Student: What is the target?

Tutor: It is an ABM domain-containing protein from Bacteroidota, possibly just one domain of it. The site of interest is a mostly helical surface with some adjoining loop.

Student: The target sequence is: MFVRLTFLTIQSKDAEKMKRIYIDKITPVVKAQKGNVGIRLLEPVKGENPEYVSLTEWQTAADAEAYEASGTYRQLVDSLKDMYTAKPVLKTYNVVESKVAITP

The starting binder, a nanobody numbered sequentially along its chain, is: EVQLQASGGGLVQAGGSLRLSCAASRSISDAVLVGWYRQAPGKQRELVASILDDDSIFYPDSVKGRFAISRDNAENTVYLQMNSLKPEDTAVYYCNTVYKYSGDFWGQGTQVTVSS

In silico complex, binder last:
């Protein structure tokens, strides 16, 4: 499992609009990408750090690389460009998997 | 279910033009994305052009200025005008639609071959 985190610092006045765009456009577009396993938006807890996090999960690193290379990621990030207070930051991770069996 | 029928491909000499069409069986006015992808043998599928539901349009640098995507919502058709074609544009071209709740749909593709 390969994970992409995009850290977004959003103007307070735009937060609700950004979340709407994420749910209605970004989520279905990313879910349509080959190898996408999941997508979710993390909202900062009140009084904590100021960042939202877009979390996307991918079957393989190659699938995530194809998503970025296609230009789709850049297009989606740029759709929010007028709402940012700082440049978005992308960080990538491999999931460390547990081998403990979890029964249905 | 959405059916997509891509057409307009063929053989063309370098520097030439082609116009691809993609007819959809469902209204494209409700799509959050309509677009064109291409895949050459042994390569990954790549985005060539897209229109989002806010009417923003994207082209990768490899085709920017040469290709133009458009849509006709009344005819449920997406177009790709391809100008100044190069041998490296040779690929199967696929149209695609993405819907908020229904997921994504793909056409069968149309072959574009650009000879030098």
């Amino acid at each position: 499992m390969f994970v992409r985190l995009t850290f977004l610092t959003i103007q307070s006045k735009d937060a609700e609009k950004m979340k709407r765009i994420y749910i209605d456009k970004i989520t279905p577009v990313v879910k349509a990408q080959k190898g996408n396993v999941g997508i979710r938006l993390l909202e900062p807890v009140k009084g904590e750090n100021p960042e939202y996090v877009s979390l996307t999960e991918w079957q393989t690193a190659a699938d995530a690389e194809a998503y970025e290379a296609s230009g789709t990621y850049r297009q989606l990030v740029d759709s929010l460009k007028d709402m940012y207070t700082a440049k978005p930051v992308l960080k990538t991770y491999n999931v460390v998997e547990s081998k403990v069996a979890i029964t249905p | 279910e959405v059916q997509l029928q891509a057409s307009g491909g063929g053989l063309v000499q370098a520097g030439g033009s082609l116009r691809l069409s993609c007819a959809a069986s469902r209204s494209i006015s409700d799509a959050v994305l309509v677009g064109w992808y291409r895949q050459a043998p042994g390569k990954q599928r790549e985005l060539v052009a897209s229109i989002l539901d806010d009417d923003s349009i994207f082209y990768p640098d490899s085709v920017k200025g040469r290709f133009a995507i458009s849509r006709d919502n009344a005819e449920n058709t997406v177009y790709l005008q391809m100008n100044s074609l190069k041998p490296e544009d040779t690929a199967v071209y696929y149209c695609n639609t993405v819907y908020k709740y229904s997921g994504d749909f793909w056409g069968q593709g149309t072959q574009v071959t650009v000879s030098s």

How are swaps in the binder judged?

Tutor: Every structure and outcome here is computed rather than measured. Each design is compared with the parent sequence, the best so far. The starting one has no dependable predicted pose on the target.

Student: How do you rate Val32→Thr/Phe58→Ser, in CDR1 and CDR2?

Tutor: Harmful to predicted binding, most likely. Both positions become more polar, but neither design docks convincingly, so no contact explains the loss.

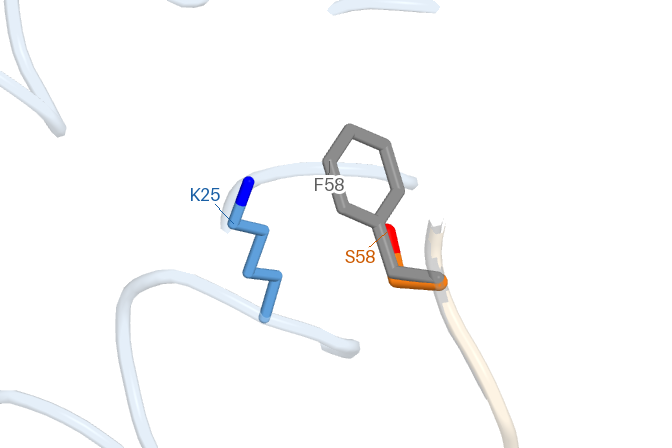
Phe58→Ser near target Lys25, with the old binder laid onto the new pose; old side chains are gray, new ones orange and target residues blue. Each close-up shows one of several predicted models, with close polar atoms joined by dashes; the discussion ignores those that don't recur across predictions.

Student: What's the verdict on Ser50→Gly/Ile57→Val, both in CDR2?

Tutor: Unfavourable, with weaker predicted binding. Both side chains shrink, and the binder's placement stays uncertain.

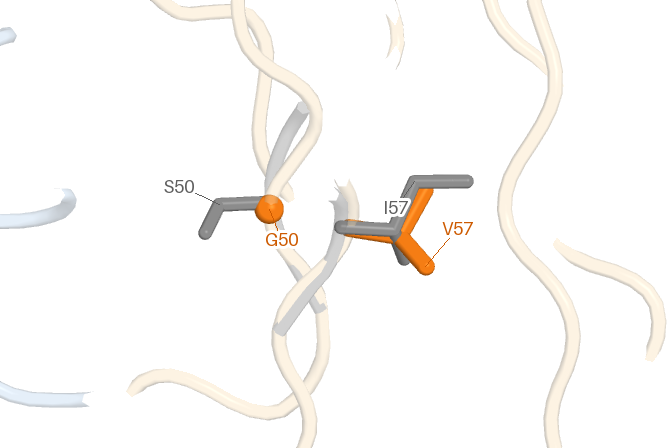
Ser50→Gly/Ile57→Val, with the old binder laid onto the new pose and no target residue close enough to draw.

Student: With Phe58→Asn alone, would the binder hold on more firmly?

Tutor: No, less firmly, as modelled. An amide replaces the aromatic ring, but there is no reliable interface in which to interpret that.

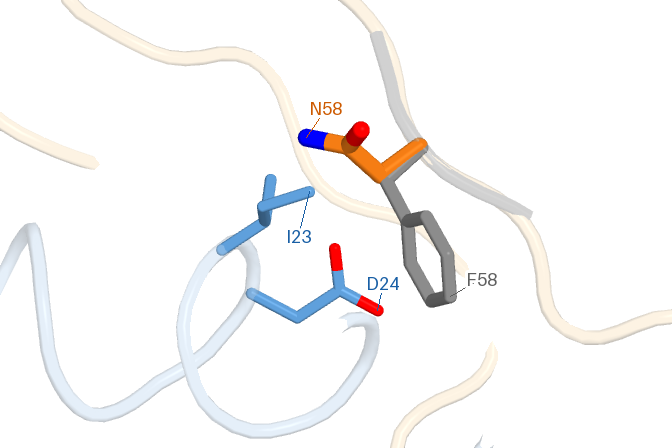
Phe58→Asn near target Ile23 and Asp24, with the old binder laid onto the new pose.

Student: How does Phe58→Gln/Val98→Tyr alter the interaction?

Tutor: The predicted interaction is diminished. CDR2 loses a ring and CDR3 gains one, still without a trustworthy pose, and neither swap can be singled out.

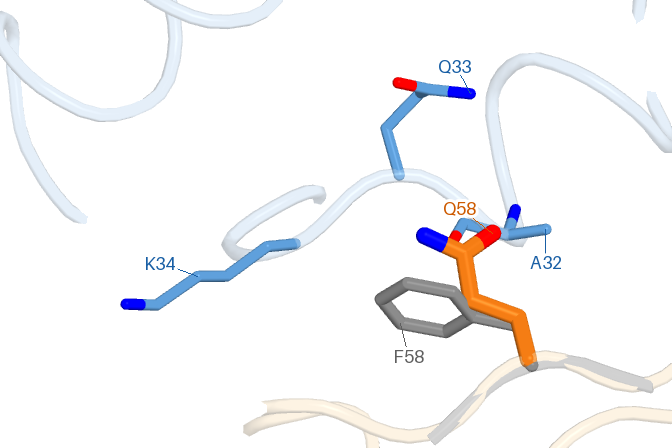
Phe58→Gln near target Ala32, Gln33 and Lys34, with the old binder laid onto the new pose.

Student: Does Val32→Arg/Phe58→Glu bind more tightly than the parent sequence?

Tutor: No, binding is expected to be weaker. Charges replace two hydrophobic side chains, and the docking remains too doubtful to say why that hurts.

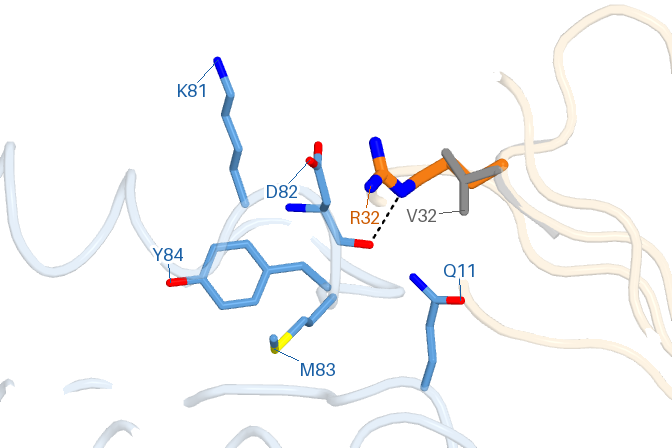
Val32→Arg near target Lys81, Asp82, Met83 and Tyr84, with the old binder laid onto the new pose.

Student: How does Asp53→Trp, in CDR2, change recognition of the target?

Tutor: Predicted recognition improves, and a credible pose emerges. The tryptophan lies against target Ile21, Lys25, Leu76 and Ser79, bridging two helical stretches. Its broad ring can cover nonpolar side chains and the hydrocarbon stem of a lysine, which a small, charged aspartate does poorly. It probably anchors the binder. This becomes the parent sequence.

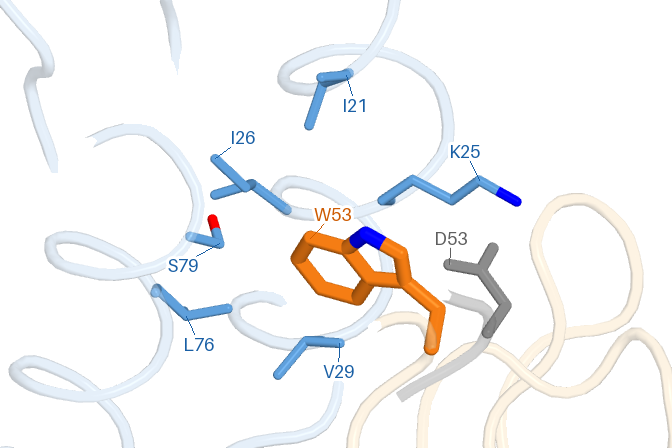
Asp53→Trp with target Ile21, Lys25, Ile26, Val29, Leu76 and Ser79.

Student: How would you rate Asp54→His/Ile57→Pro, also in CDR2?

Tutor: Most likely harmful, by the prediction. Histidine rests against target Ser79, which the aspartate only grazed, while proline, like the isoleucine, just brushes target Gln75. Those contacts don't explain the decline. Proline may constrain the backbone awkwardly, but either swap could be responsible.

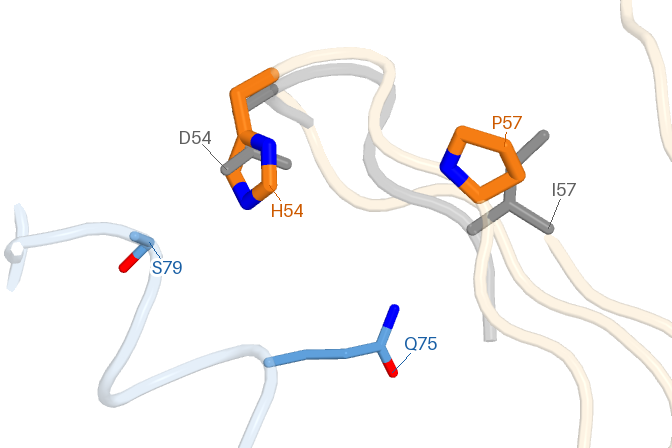
Asp54→His/Ile57→Pro with target Gln75 and Ser79.

Student: And the verdict on Leu33→Met, in CDR1?

Tutor: Favourable: modelled binding improves. Both residues sit against target Val29, so there is no new partner to account for it. Perhaps the flexible, unbranched methionine fits the valine more comfortably. Met33 joins the parent sequence.

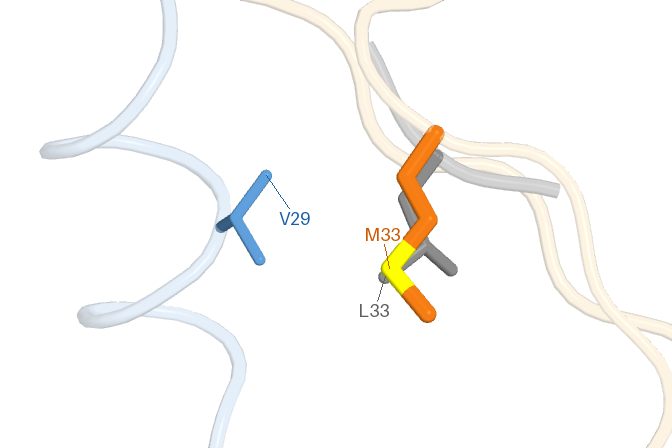
Leu33→Met with target Val29.

Student: Would Asp54→Glu give a firmer hold?

Tutor: No, the predicted hold is far less firm. The aspartate's light touch on target Ser79 gives way to no consistent contact. The charge is the same and the side chain only one carbon longer, so the size of the loss is hard to explain. Aspartate might help shape the loop beside the binder's Trp53.

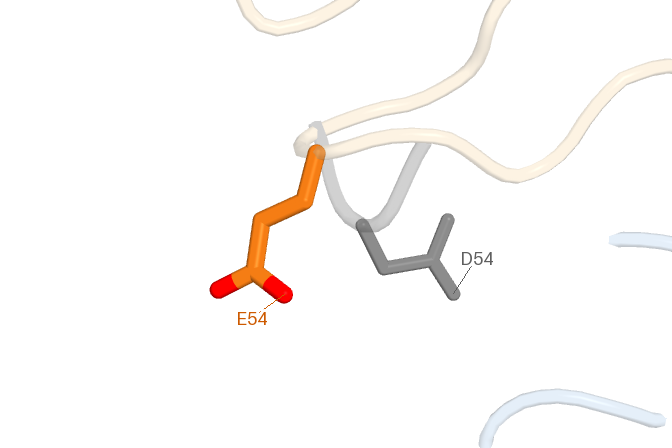
Asp54→Glu, with the old binder laid onto the new pose and no target residue close enough to draw.

Student: What does Lys100→His, in CDR3, do to the interaction?

Tutor: It is greatly diminished in the prediction. Lysine lies against target Asp24 and forms a salt bridge with it; with histidine, the binder no longer docks reliably. Histidine is shorter and mostly uncharged at neutral pH, so it probably cannot keep that pairing.

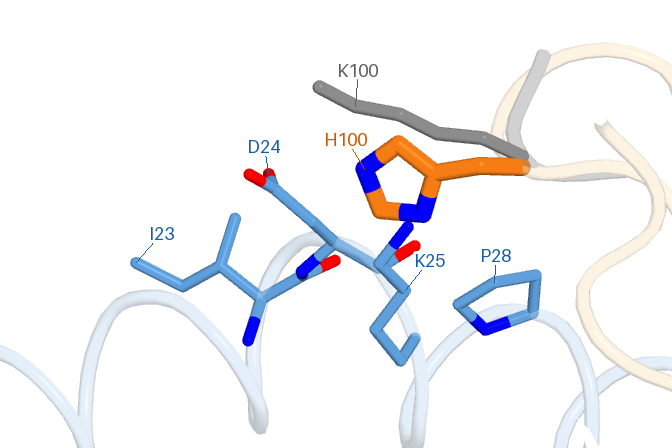
Lys100→His near target Ile23, Asp24, Lys25 and Pro28, with the variant laid onto the earlier design's pose.

Student: Does Lys100→Asp bind more tightly than the parent sequence?

Tutor: No, computed binding is weaker. The aspartate still sits against target Asp24, but the salt bridge is gone and like charges now meet. The binder's Tyr101 gains a hydrogen bond to that same target residue, which may be why the loss is smaller than with histidine. Both results suggest that a long, positive side chain suits this position.

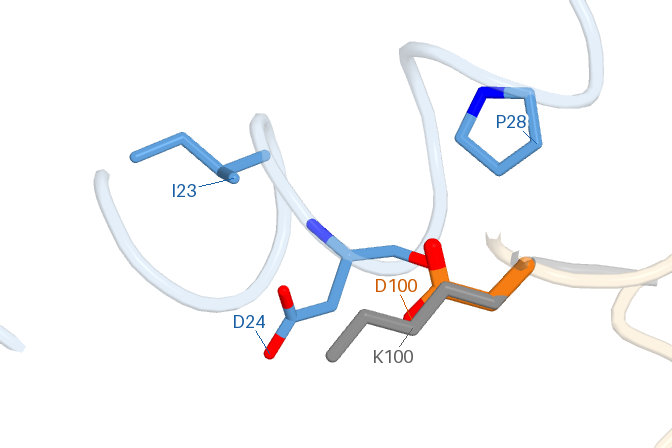
Lys100→Asp with target Ile23, Asp24 and Pro28.

Student: How does Tyr99→Ile, next door in CDR3, affect recognition?

Tutor: Predicted recognition worsens sharply. Tyrosine only skims target Pro28, yet with isoleucine that position has no lasting contact and the binder shifts on the target. So light a contact hardly explains this; the ring may instead support the conformation of CDR3.

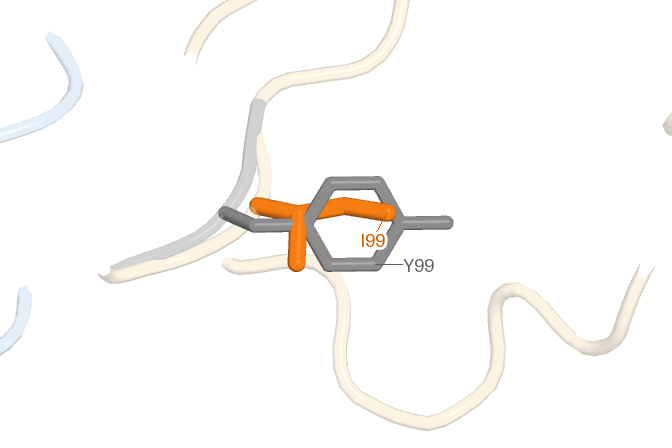
Tyr99→Ile, with no target residue close enough to draw.

Student: What is your rating of Val32→Leu?

Tutor: Very harmful to predicted binding, most likely. The binder's valine nestles against target Lys25, Pro28 and Val29, and with leucine the pose becomes unreliable. Both are hydrophobic, so size or branching is the likely issue in what seems a snug spot.

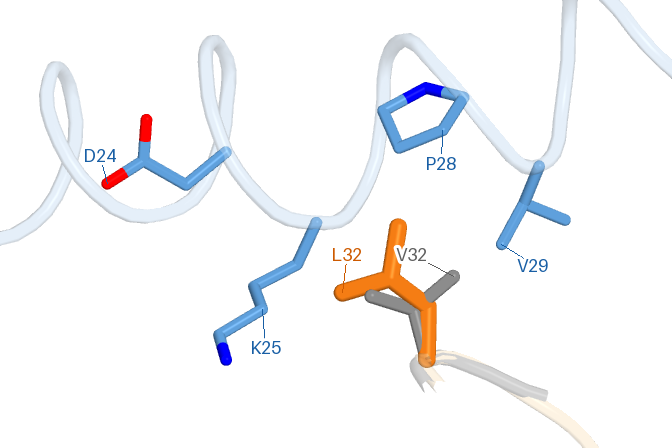
Val32→Leu near target Asp24, Lys25, Pro28 and Val29, with the variant laid onto the earlier design's pose.

Student: What's the verdict on Ser50→Trp?

Tutor: Strongly unfavourable, with much weaker modelled binding. Serine hydrogen-bonds to target Gln75. Tryptophan also does so, and adds packing against target Val29 and Thr72, so the contacts alone don't explain the result. Its bulk may disturb how neighbouring residues fit.

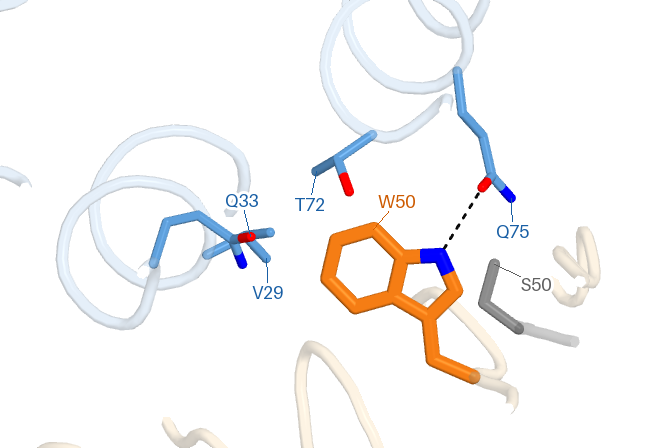
Ser50→Trp with target Val29, Gln33, Thr72 and Gln75.

Student: With Val98→Ile/Asp104→Arg, both in CDR3, would the binder grip more firmly?

Tutor: Yes, a firmer grip is predicted. Isoleucine keeps the valine's contacts with target Pro28 and Ala32 and also reaches target Val29, a plausible use of an extra methyl group on a nonpolar patch. Arginine rests on target Ala32 as the aspartate did, with no salt bridge seen. Elsewhere, binder Leu52 now meets target Leu76, and binder Lys100 meets target Pro28. The credit can't be divided between the swaps, and both enter the parent sequence.

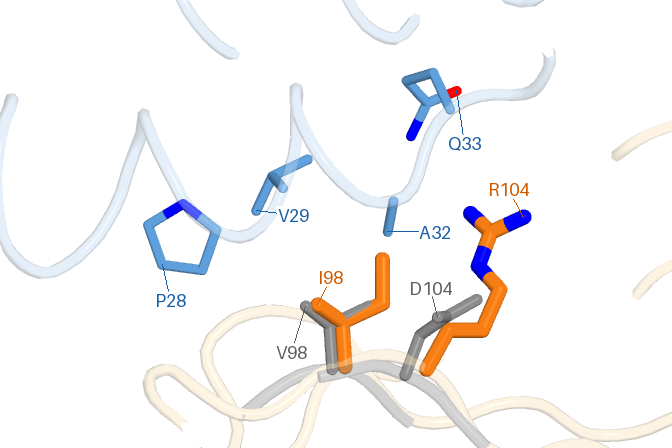
Val98→Ile/Asp104→Arg with target Pro28, Val29, Ala32 and Gln33.

Student: How does Phe58→Asn alter the interaction in this parent sequence?

Tutor: The predicted interaction is enhanced, and the swap is kept. Phenylalanine lay against target Ser70, Gly71 and Gln75. Asparagine stays against the latter two and hydrogen-bonds to the backbone of target Ser70, so an amide seems to suit this polar edge. The same swap hurt the starting binder, perhaps because there was no settled pose to position that bond.

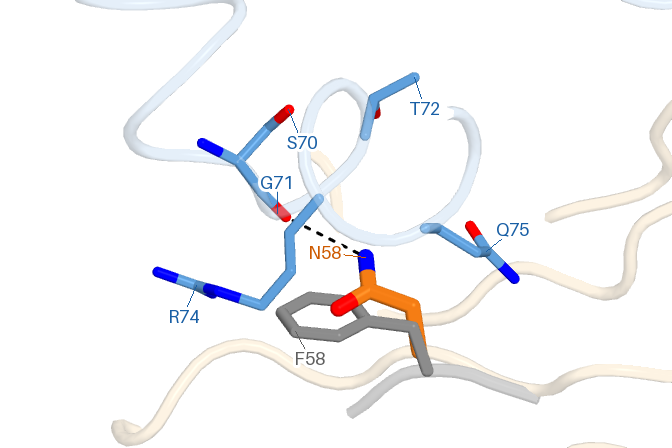
Phe58→Asn with target Ser70, Gly71, Thr72, Arg74 and Gln75.

Student: Which design comes out best overall?

Tutor: The one carrying Leu33→Met/Asp53→Trp/Phe58→Asn/Val98→Ile/Asp104→Arg. Its predicted binding is far better than the start's, and its interface is modelled with confidence.

Its sequence is: EVQLQASGGGLVQAGGSLRLSCAASRSISDAVMVGWYRQAPGKQRELVASILWDDSINYPDSVKGRFAISRDNAENTVYLQMNSLKPEDTAVYYCNTIYKYSGRFWGQGTQVTVSS

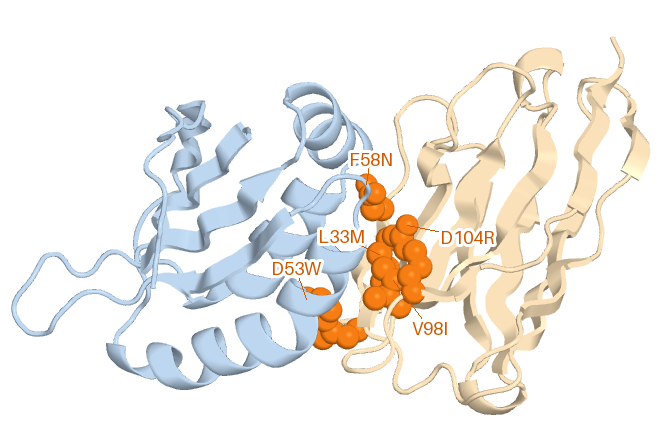
The whole final complex, with the target pale blue, the binder pale orange and side chains that differ from the start as orange spheres.

Student: So what does this target want from a binder?

Tutor: The predictions favour a hydrophobic centre with polar partners around it. The binder's large aromatic Trp53 covers target Ile21, Lys25, Ile26, Leu76 and Ser79, with Leu52 alongside. Its compact Val32, flexible Met33 and Ile98 share the patch around target Pro28, Val29 and Ala32, and its Arg104 also rests on that alanine.

Around this, target Asp24 favours a long, positive partner, the binder's Lys100. Target Gln75 takes hydrogen bonds from the binder's small Ser50 and Ser56. Target Ser70 offers its backbone to the binder's Asn58 and packs against framework Leu47.

On the binder, the predictions argue against extra bulk at 32 or 50, giving up the lysine at 100, and replacing Asp54 or Tyr99, which appear to matter despite making so little contact with the target.